Researcher: The target is a MADS-box domain-containing protein from Mesangiospermae, with this sequence: MGRGKIEIRRIDNTTSRQVTFSKRRKGLLKKAKELAILCDAEVGLIIFSSTGKLYEFASTRFAASYHLII

The starting nanobody, numbered sequentially along the chain, is: QVQLVESGGGSVQAGGSLRLSCAASGNTYLIAIMGWFRQAPGKEREGVAALNTRLGSTYYADSVKGRFTVSLDNAKNTVYLQMNSLKPEDTALYYCAADEWLTPNLDLDEDDYEYWGQGTQVTVSA

Structure prediction before any mutation:
């Protein structure tokens, strides 16, 4: 049996959706840090939650560049 | 990995002042927000104050506005909580918290903070 791929579908239960969002957001940060540190990449992340809450992450060099533009 | 260590707790009479310190160590250069939470005996932990380490903006719970001030010393990687006009209801175990996600509309949501200290006790007697 091969590695299973699960269909990505919207989570309808509000509590389950919020828990999954928090877990996936933290996992995304881990991968972004890996790119920035291990690969010397410039990384920026911007997330709006389903309730409109804003989460930002930026590597040091990307953050400096972003602020200069805005 | 980030470690947070609180200090400065103690006992004080109502109306008095205390300053709590939270020293951050480890890979602290990515910390975007820091905050203070507290838990009184038999109660759920609640947010007290938060600070954006990049812009210096702050947010306070209504119960502490005008009495508490959060500040950051970047050179020492230390956040402070100056607590003035202390009341017996401020008695609690105070926790420092931090996270690498920036939430520009700072709020006091525990789920936004990944790193936590072990707490420092504040006791305010009548």
């Amino acid at each position: 049996m091969g590695r299973g791929k699960i269909e990505i579908r919207r989570i309808d239960n509000t509590t389950s959706r919020q828990v999954t969002f928090s877990k996936r957001r933290k996992g995304l940060l881990k991968k972004a840090k890996e790119l920035a540190i291990l690969c010397d990449a410039e990384v920026g992340l911007i997330i709006f939650s389903s309730t409109g809450k804003l989460y930002e992450f930026a590597s040091t060099r990307f953050a400096a560049s972003y602020h200069l533009i805005i | 990995q980030v470690q947070l260590v609180e200090s400065g707790g103690g006992s004080v009479q109502a109306g008095g002042s205390l300053r709590l310190s939270c020293a951050a160590s480890g890979n602290t250069y990515l910390i975007a927000i820091m905050g203070w939470f507290r838990q009184a005996p038999g109660k759920e932990r609640e947010g007290v104050a938060a600070l954006n380490t990049r812009l210096g903006s702050t947010y306070y719970a209504d119960s502490v506005k005008g009495r508490f001030t959060v500040s950051l010393d970047n050179a020492k990687n230390t956040v402070y909580l100056q607590m003035n006009s202390l009341k017996p209801e401020d008695t609690a175990l105070y926790y420092c918290a931090a996270d690498e996600w920036l939430t520009p509309n700072l709020d006091l949501d525990e789920d936004d903070y990944e790193y936590w200290g072990q707490g420092t006790q504040v006791t305010v007697s009548a």

Modeller: The structures are computed rather than measured, so every effect on binding is a prediction.

Researcher: What does T103F do in the nanobody's CDR3 loop?

Modeller: It is predicted to weaken binding. The binder's Thr103 rests against Lys53 and Tyr55 on a target strand, whereas the phenylalanine candidate has no reliable placement on the target. The ring may be too bulky for this spot. The starting design remains the reference, the best so far.

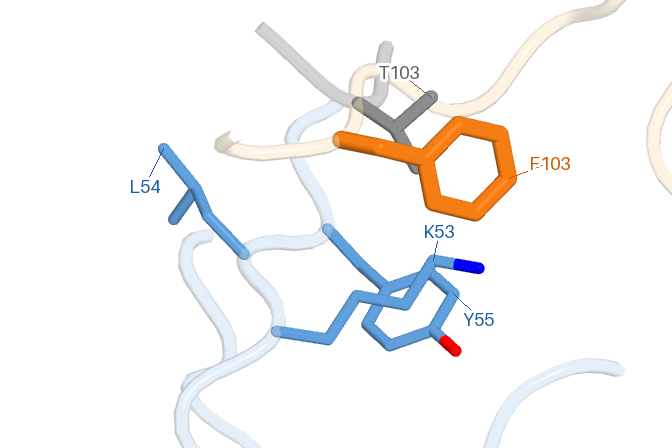
T103F beside the target's Lys53, Leu54 and Tyr55, with the old side chain in gray, the new one in orange and target residues in blue. In every panel, a dashed line is a polar contact in that particular model; the text counts only contacts that most of the models share.

Researcher: And L102P, one position earlier?

Modeller: This replacement is predicted to impair binding. The binder's Leu102 lies against the target's Glu56, and their backbones share a hydrogen bond. With proline, the complex is too uncertain to read. Proline lacks an amide hydrogen and restricts the backbone, either of which could disrupt that pairing, so leucine stays.

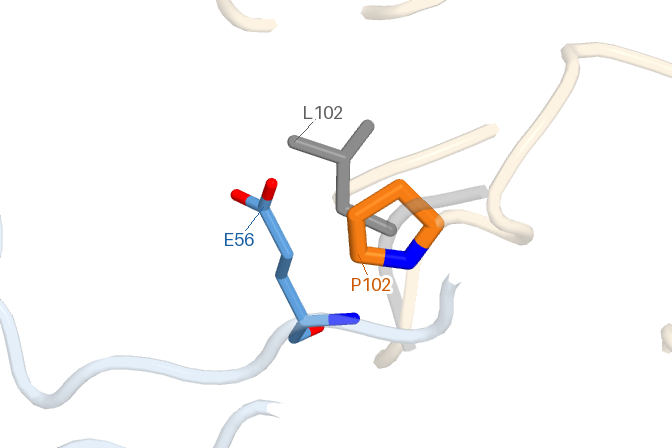
L102P laid onto the earlier design's pose, with the target's Glu56.

Researcher: How does T103I fare?

Modeller: It is predicted to strengthen binding, and becomes the reference. Isoleucine touches the same target residues, Lys53 and Tyr55. It keeps threonine's branching at the beta carbon but has no hydroxyl, which probably suits the tyrosine ring and the hydrocarbon stretch of the lysine.

Other contacts shift too. The binder's Asp112 gains a salt bridge to the target's Arg25, while its Asp109 loses one to Lys53. Its CDR1 residue Leu30 also leaves the target's Lys33 and Phe57.

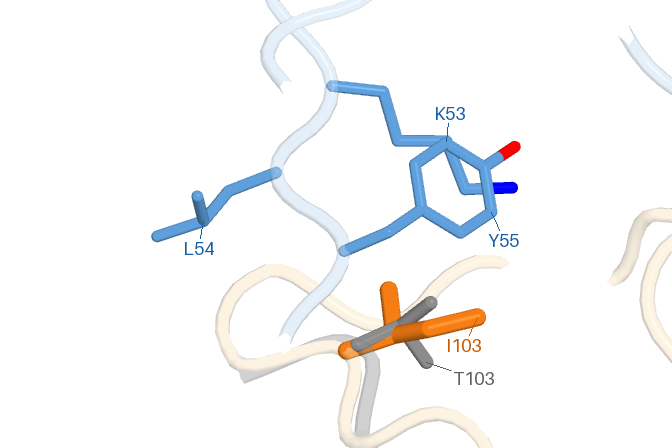
T103I with the target's Lys53, Leu54 and Tyr55.

Researcher: What about shortening an acidic CDR3 side chain with E100D?

Modeller: Predicted binding is essentially unchanged. Both glutamate and aspartate form a salt bridge with Lys33 on the target's helix, so either length seems to serve. A new bridge from the binder's Asp111 to the target's Arg25 brings no evident net benefit. The reference keeps Glu100.

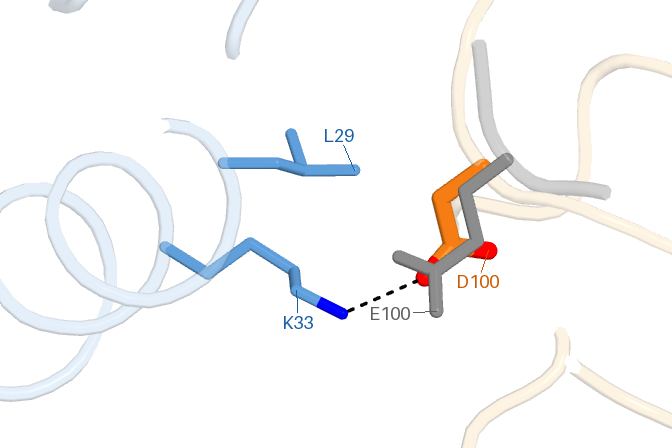
E100D with the target's Leu29 and Lys33.

Researcher: What happens with I103P?

Modeller: Binding is predicted to weaken sharply. Where the binder's Ile103 sat against the target's Lys53 and Tyr55, there is now no dependable arrangement to inspect. Proline is also nonpolar, but its ring may bend the loop away from the shape needed to follow the target strand. Isoleucine stays.

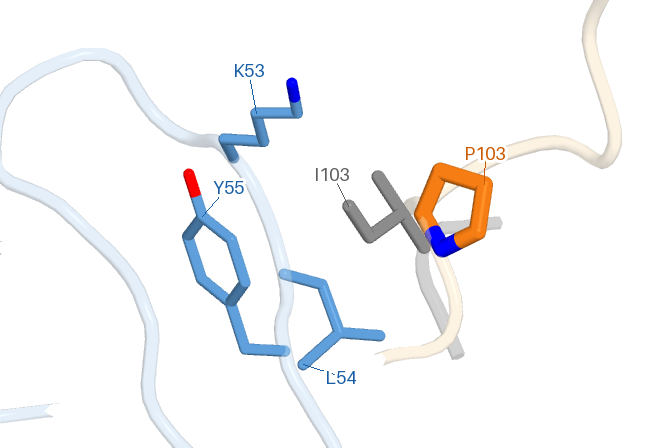
I103P with the target's Lys53, Leu54 and Tyr55.

Researcher: Further along CDR3, what does D112G do?

Modeller: It is predicted to impair binding severely, and is not kept. The binder's Asp112 forms salt bridges with Arg25 on the target's helix and Lys53 on its strand, and both touches and hydrogen-bonds to its Tyr55. Glycine has no side chain for any of this and may loosen the loop as well. The candidate has no convincing docked position.

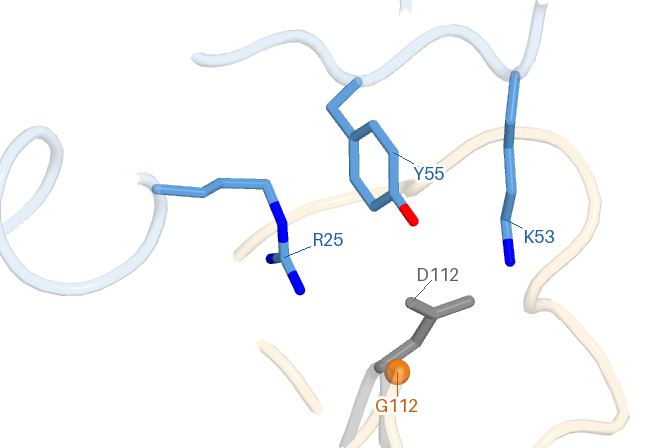
D112G laid onto the earlier design's pose, with the target's Arg25, Lys53 and Tyr55.

Researcher: How does I103M compare?

Modeller: Methionine is predicted to weaken binding. It still contacts the target's Lys53 and Tyr55, and the binder's Asp109 even regains its salt bridge to Lys53, so the contacts don't explain the decline. A flexible, unbranched side chain may hold the loop less firmly than isoleucine, which remains in the reference.

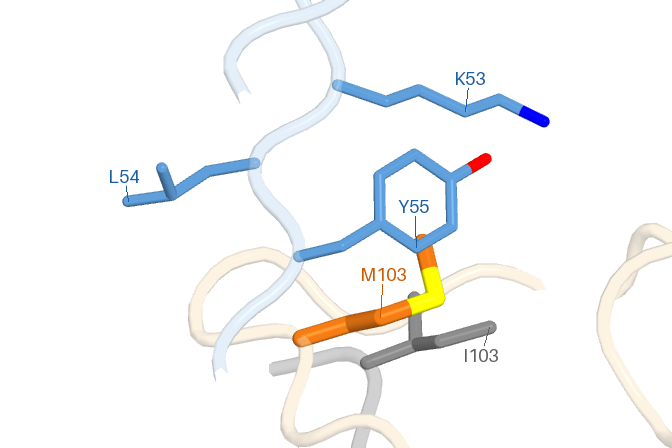
I103M with the target's Lys53, Leu54 and Tyr55.

Researcher: And D111M, also in CDR3?

Modeller: That replacement is predicted to improve binding. The binder's Asp111 only grazes Ser22, Arg25 and Lys26 on the target's helix. Methionine settles against the target's Val19, and a hydrogen bond involving the backbone forms with Ser22. The likely gain comes from trading a little-used charge for a nonpolar contact. Met111 joins Ile103 in the reference.

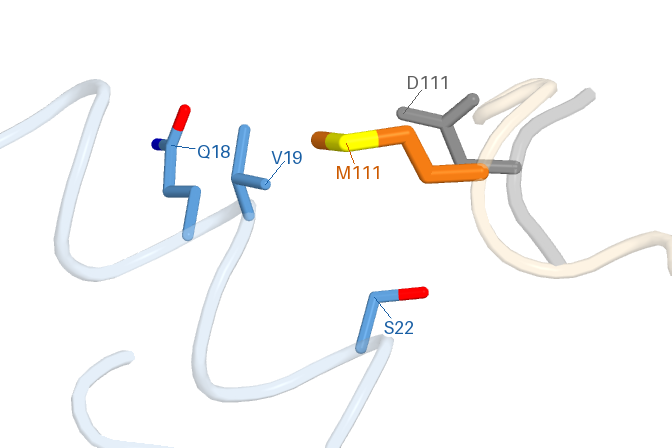
D111M with the target's Gln18, Val19 and Ser22.

Researcher: What about D112F next door?

Modeller: Phenylalanine is predicted to weaken binding greatly, and the candidate finds no trustworthy fit on the target. Its ring cannot reproduce aspartate's salt bridges to the target's Arg25 and Lys53 or the hydrogen bond to Tyr55. Together with glycine, this suggests that the acidic group itself matters, so the binder keeps Asp112.

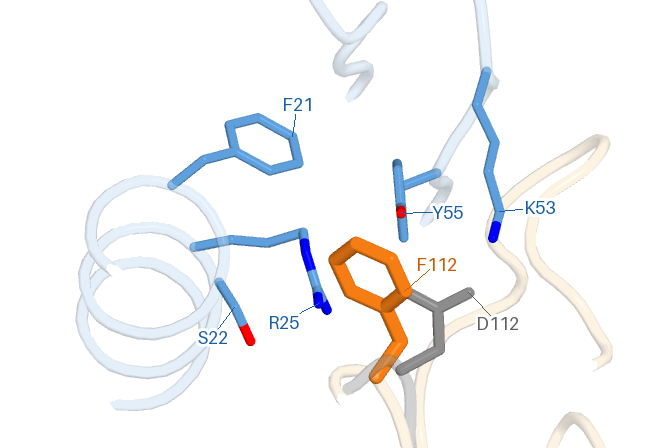
D112F laid onto the earlier design's pose, with the target's Phe21, Ser22, Arg25, Lys53 and Tyr55.

Researcher: What does the neighbouring replacement Y113Q do?

Modeller: It is predicted to impair binding heavily, leaving the complex's geometry uncertain. The binder's Tyr113 only brushes the target's Lys26, so direct contact doesn't account for so large an effect. The ring might support the fold of CDR3 from within the nanobody. Tyrosine is retained.

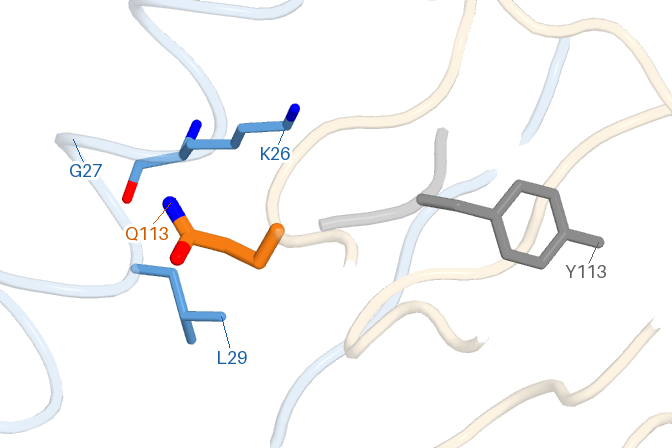
Y113Q laid onto the earlier design's pose, with the target's Lys26, Gly27 and Leu29.

Researcher: How does a polar side chain do with I103N?

Modeller: This candidate is predicted to weaken binding substantially. Isoleucine's contact with the target's Lys53 and Tyr55 gives way to a faint touch on Lys53 and Leu54, and the binder's Met111 loses its hydrogen bond to the target's Ser22. The binder's Leu30 returns to the target's Lys33 and Phe57, and its Asp109 bridges to Lys53 again, but these don't compensate. Asparagine is close to isoleucine in size, so polarity and shape are the likely problems. Ile103 stays.

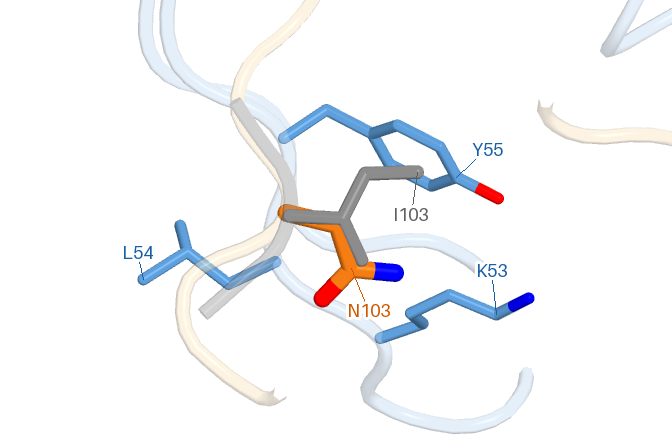
I103N with the target's Lys53, Leu54 and Tyr55.

Researcher: What does L102P do now that the reference carries T103I/D111M?

Modeller: Here it is predicted to impair binding severely. Leucine still makes its backbone hydrogen bond with the target's Glu56, while proline again yields no credible complex. The carried replacements apparently don't relieve the need for a suitable backbone here, and the reference is unchanged.

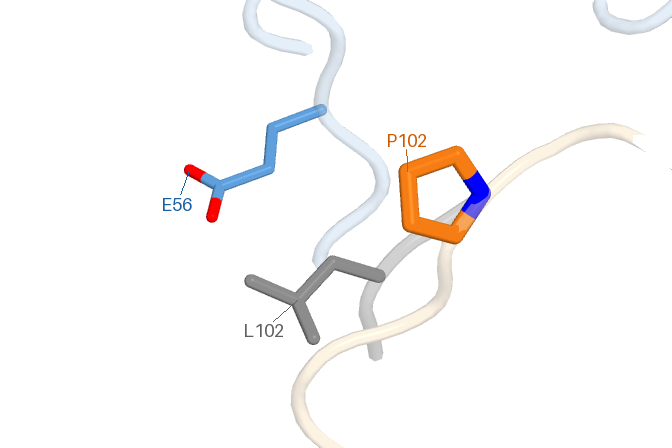
L102P with the target's Glu56.

Researcher: And L102Y at the same position?

Modeller: Tyrosine is predicted to leave binding about the same. Like leucine, it lies against the target's Glu56 and preserves the bond between the backbones. The position seems to have room for a ring but to gain nothing from it, so the reference keeps leucine.

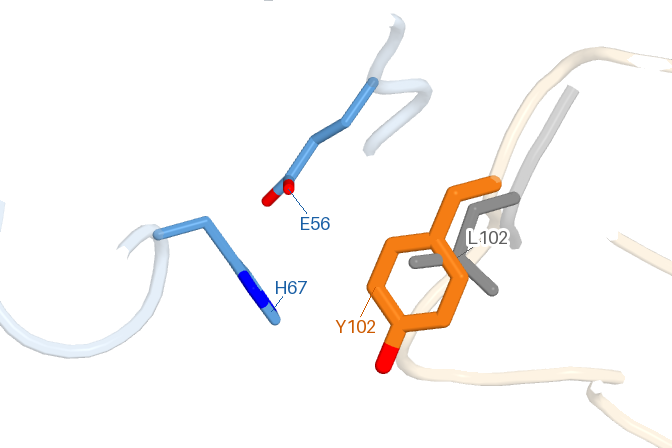
L102Y with the target's Glu56 and His67.

Researcher: What about L102N?

Modeller: Asparagine is predicted to strengthen binding. It keeps leucine's contact and backbone pairing with the target's Glu56 and adds a further hydrogen bond to that residue. The binder's Pro104 also comes into contact with Glu56. An amide can donate a hydrogen bond to a carboxylate, which plausibly makes it a better neighbour for glutamate than leucine is. The reference now carries L102N/T103I/D111M.

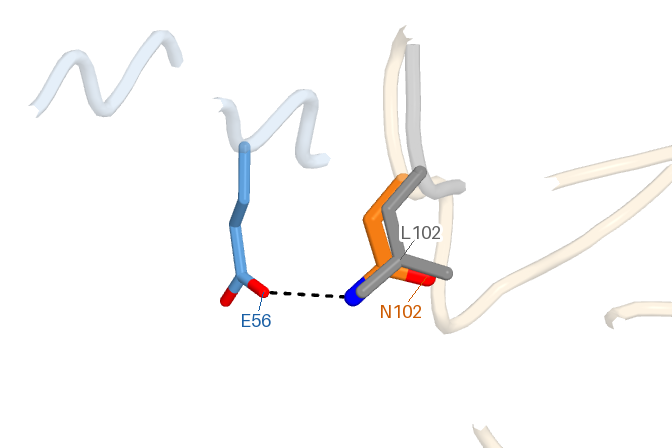
L102N with the target's Glu56.

Researcher: How does P104L turn out, in the same stretch of CDR3?

Modeller: It is predicted to impair binding. Leucine touches the target's Leu54 and Glu56, as proline does, and adds a backbone hydrogen bond with Leu54. However, the binder's Asn102 loses its extra hydrogen bond to Glu56, and its Ile103 loses contact with the target's Lys53. Proline's rigidity may position those neighbours, which would outweigh the new bond. Pro104 stays.

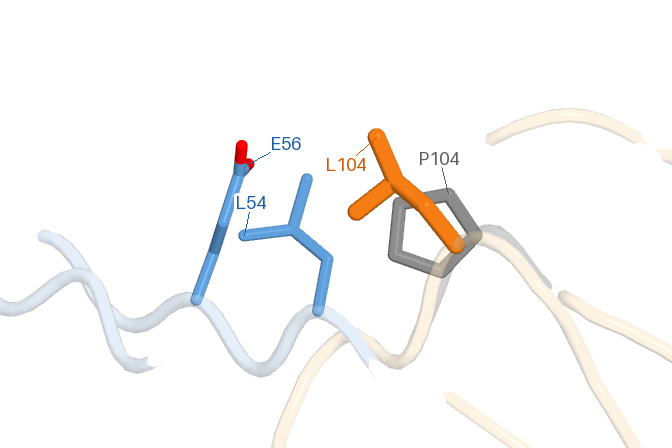
P104L with the target's Leu54 and Glu56.

Researcher: And D109T, further along the loop?

Modeller: No appreciable change in binding is predicted. The binder's Asp109 makes only marginal contact with the target's Lys53. Threonine hydrogen-bonds to that lysine, but the binder's Asp107 stops packing against it, and the two effects may cancel. The replacement is not carried forward.

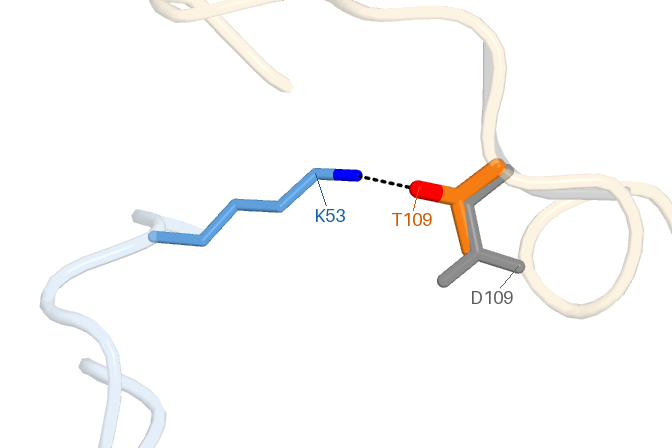
D109T with the target's Lys53.

Researcher: Which design comes out best overall?

Modeller: The one carrying L102N/T103I/D111M. It is predicted to strengthen binding greatly relative to the start, though the modelled interface is only moderately certain. Its sequence is: QVQLVESGGGSVQAGGSLRLSCAASGNTYLIAIMGWFRQAPGKEREGVAALNTRLGSTYYADSVKGRFTVSLDNAKNTVYLQMNSLKPEDTALYYCAADEWNIPNLDLDEMDYEYWGQGTQVTVSA

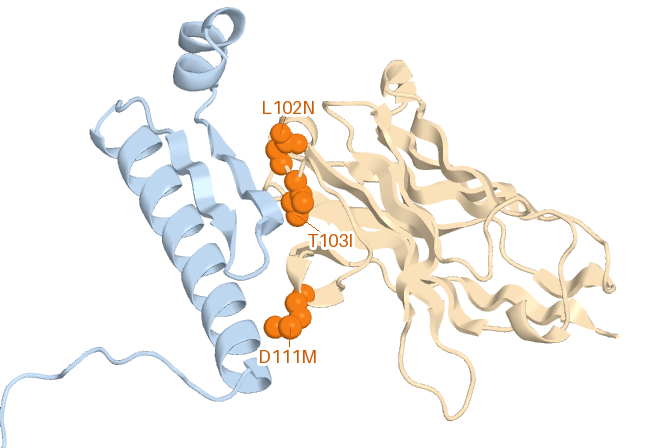
The whole final complex, with the target in pale blue, the binder in pale orange and side chains that differ from the start as orange spheres.

Researcher: What does this target want from a binder?

Modeller: The predictions favor a CDR3 that follows the target's strand and reaches its helix. The binder's Trp101, never replaced here, has the broadest contact, covering the target's Arg25, Leu29, Leu45, Ile47, Tyr55, Glu56 and Phe57. Next to it, they favor asparagine at 102 for hydrogen bonding to the target's Glu56, a branched nonpolar isoleucine at 103 against Lys53 and Tyr55, and proline at 104. The binder's Asn105, also untested, hydrogen-bonds to the target's backbone at Gly52 and Leu54.

Acidic binder residues meet the target's positive charges: glutamate or aspartate at 100 for Lys33, Asp107 for Lys53, and Asp112 for both Arg25 and Lys53. At binder position 111, methionine reaching the target's Val19 is preferred over another acid, while 109 tolerates aspartate or threonine.

In the binder, the predictions argue against proline at 102 or 103, against phenylalanine, methionine or asparagine at 103, and against giving up Pro104, Asp112 or Tyr113.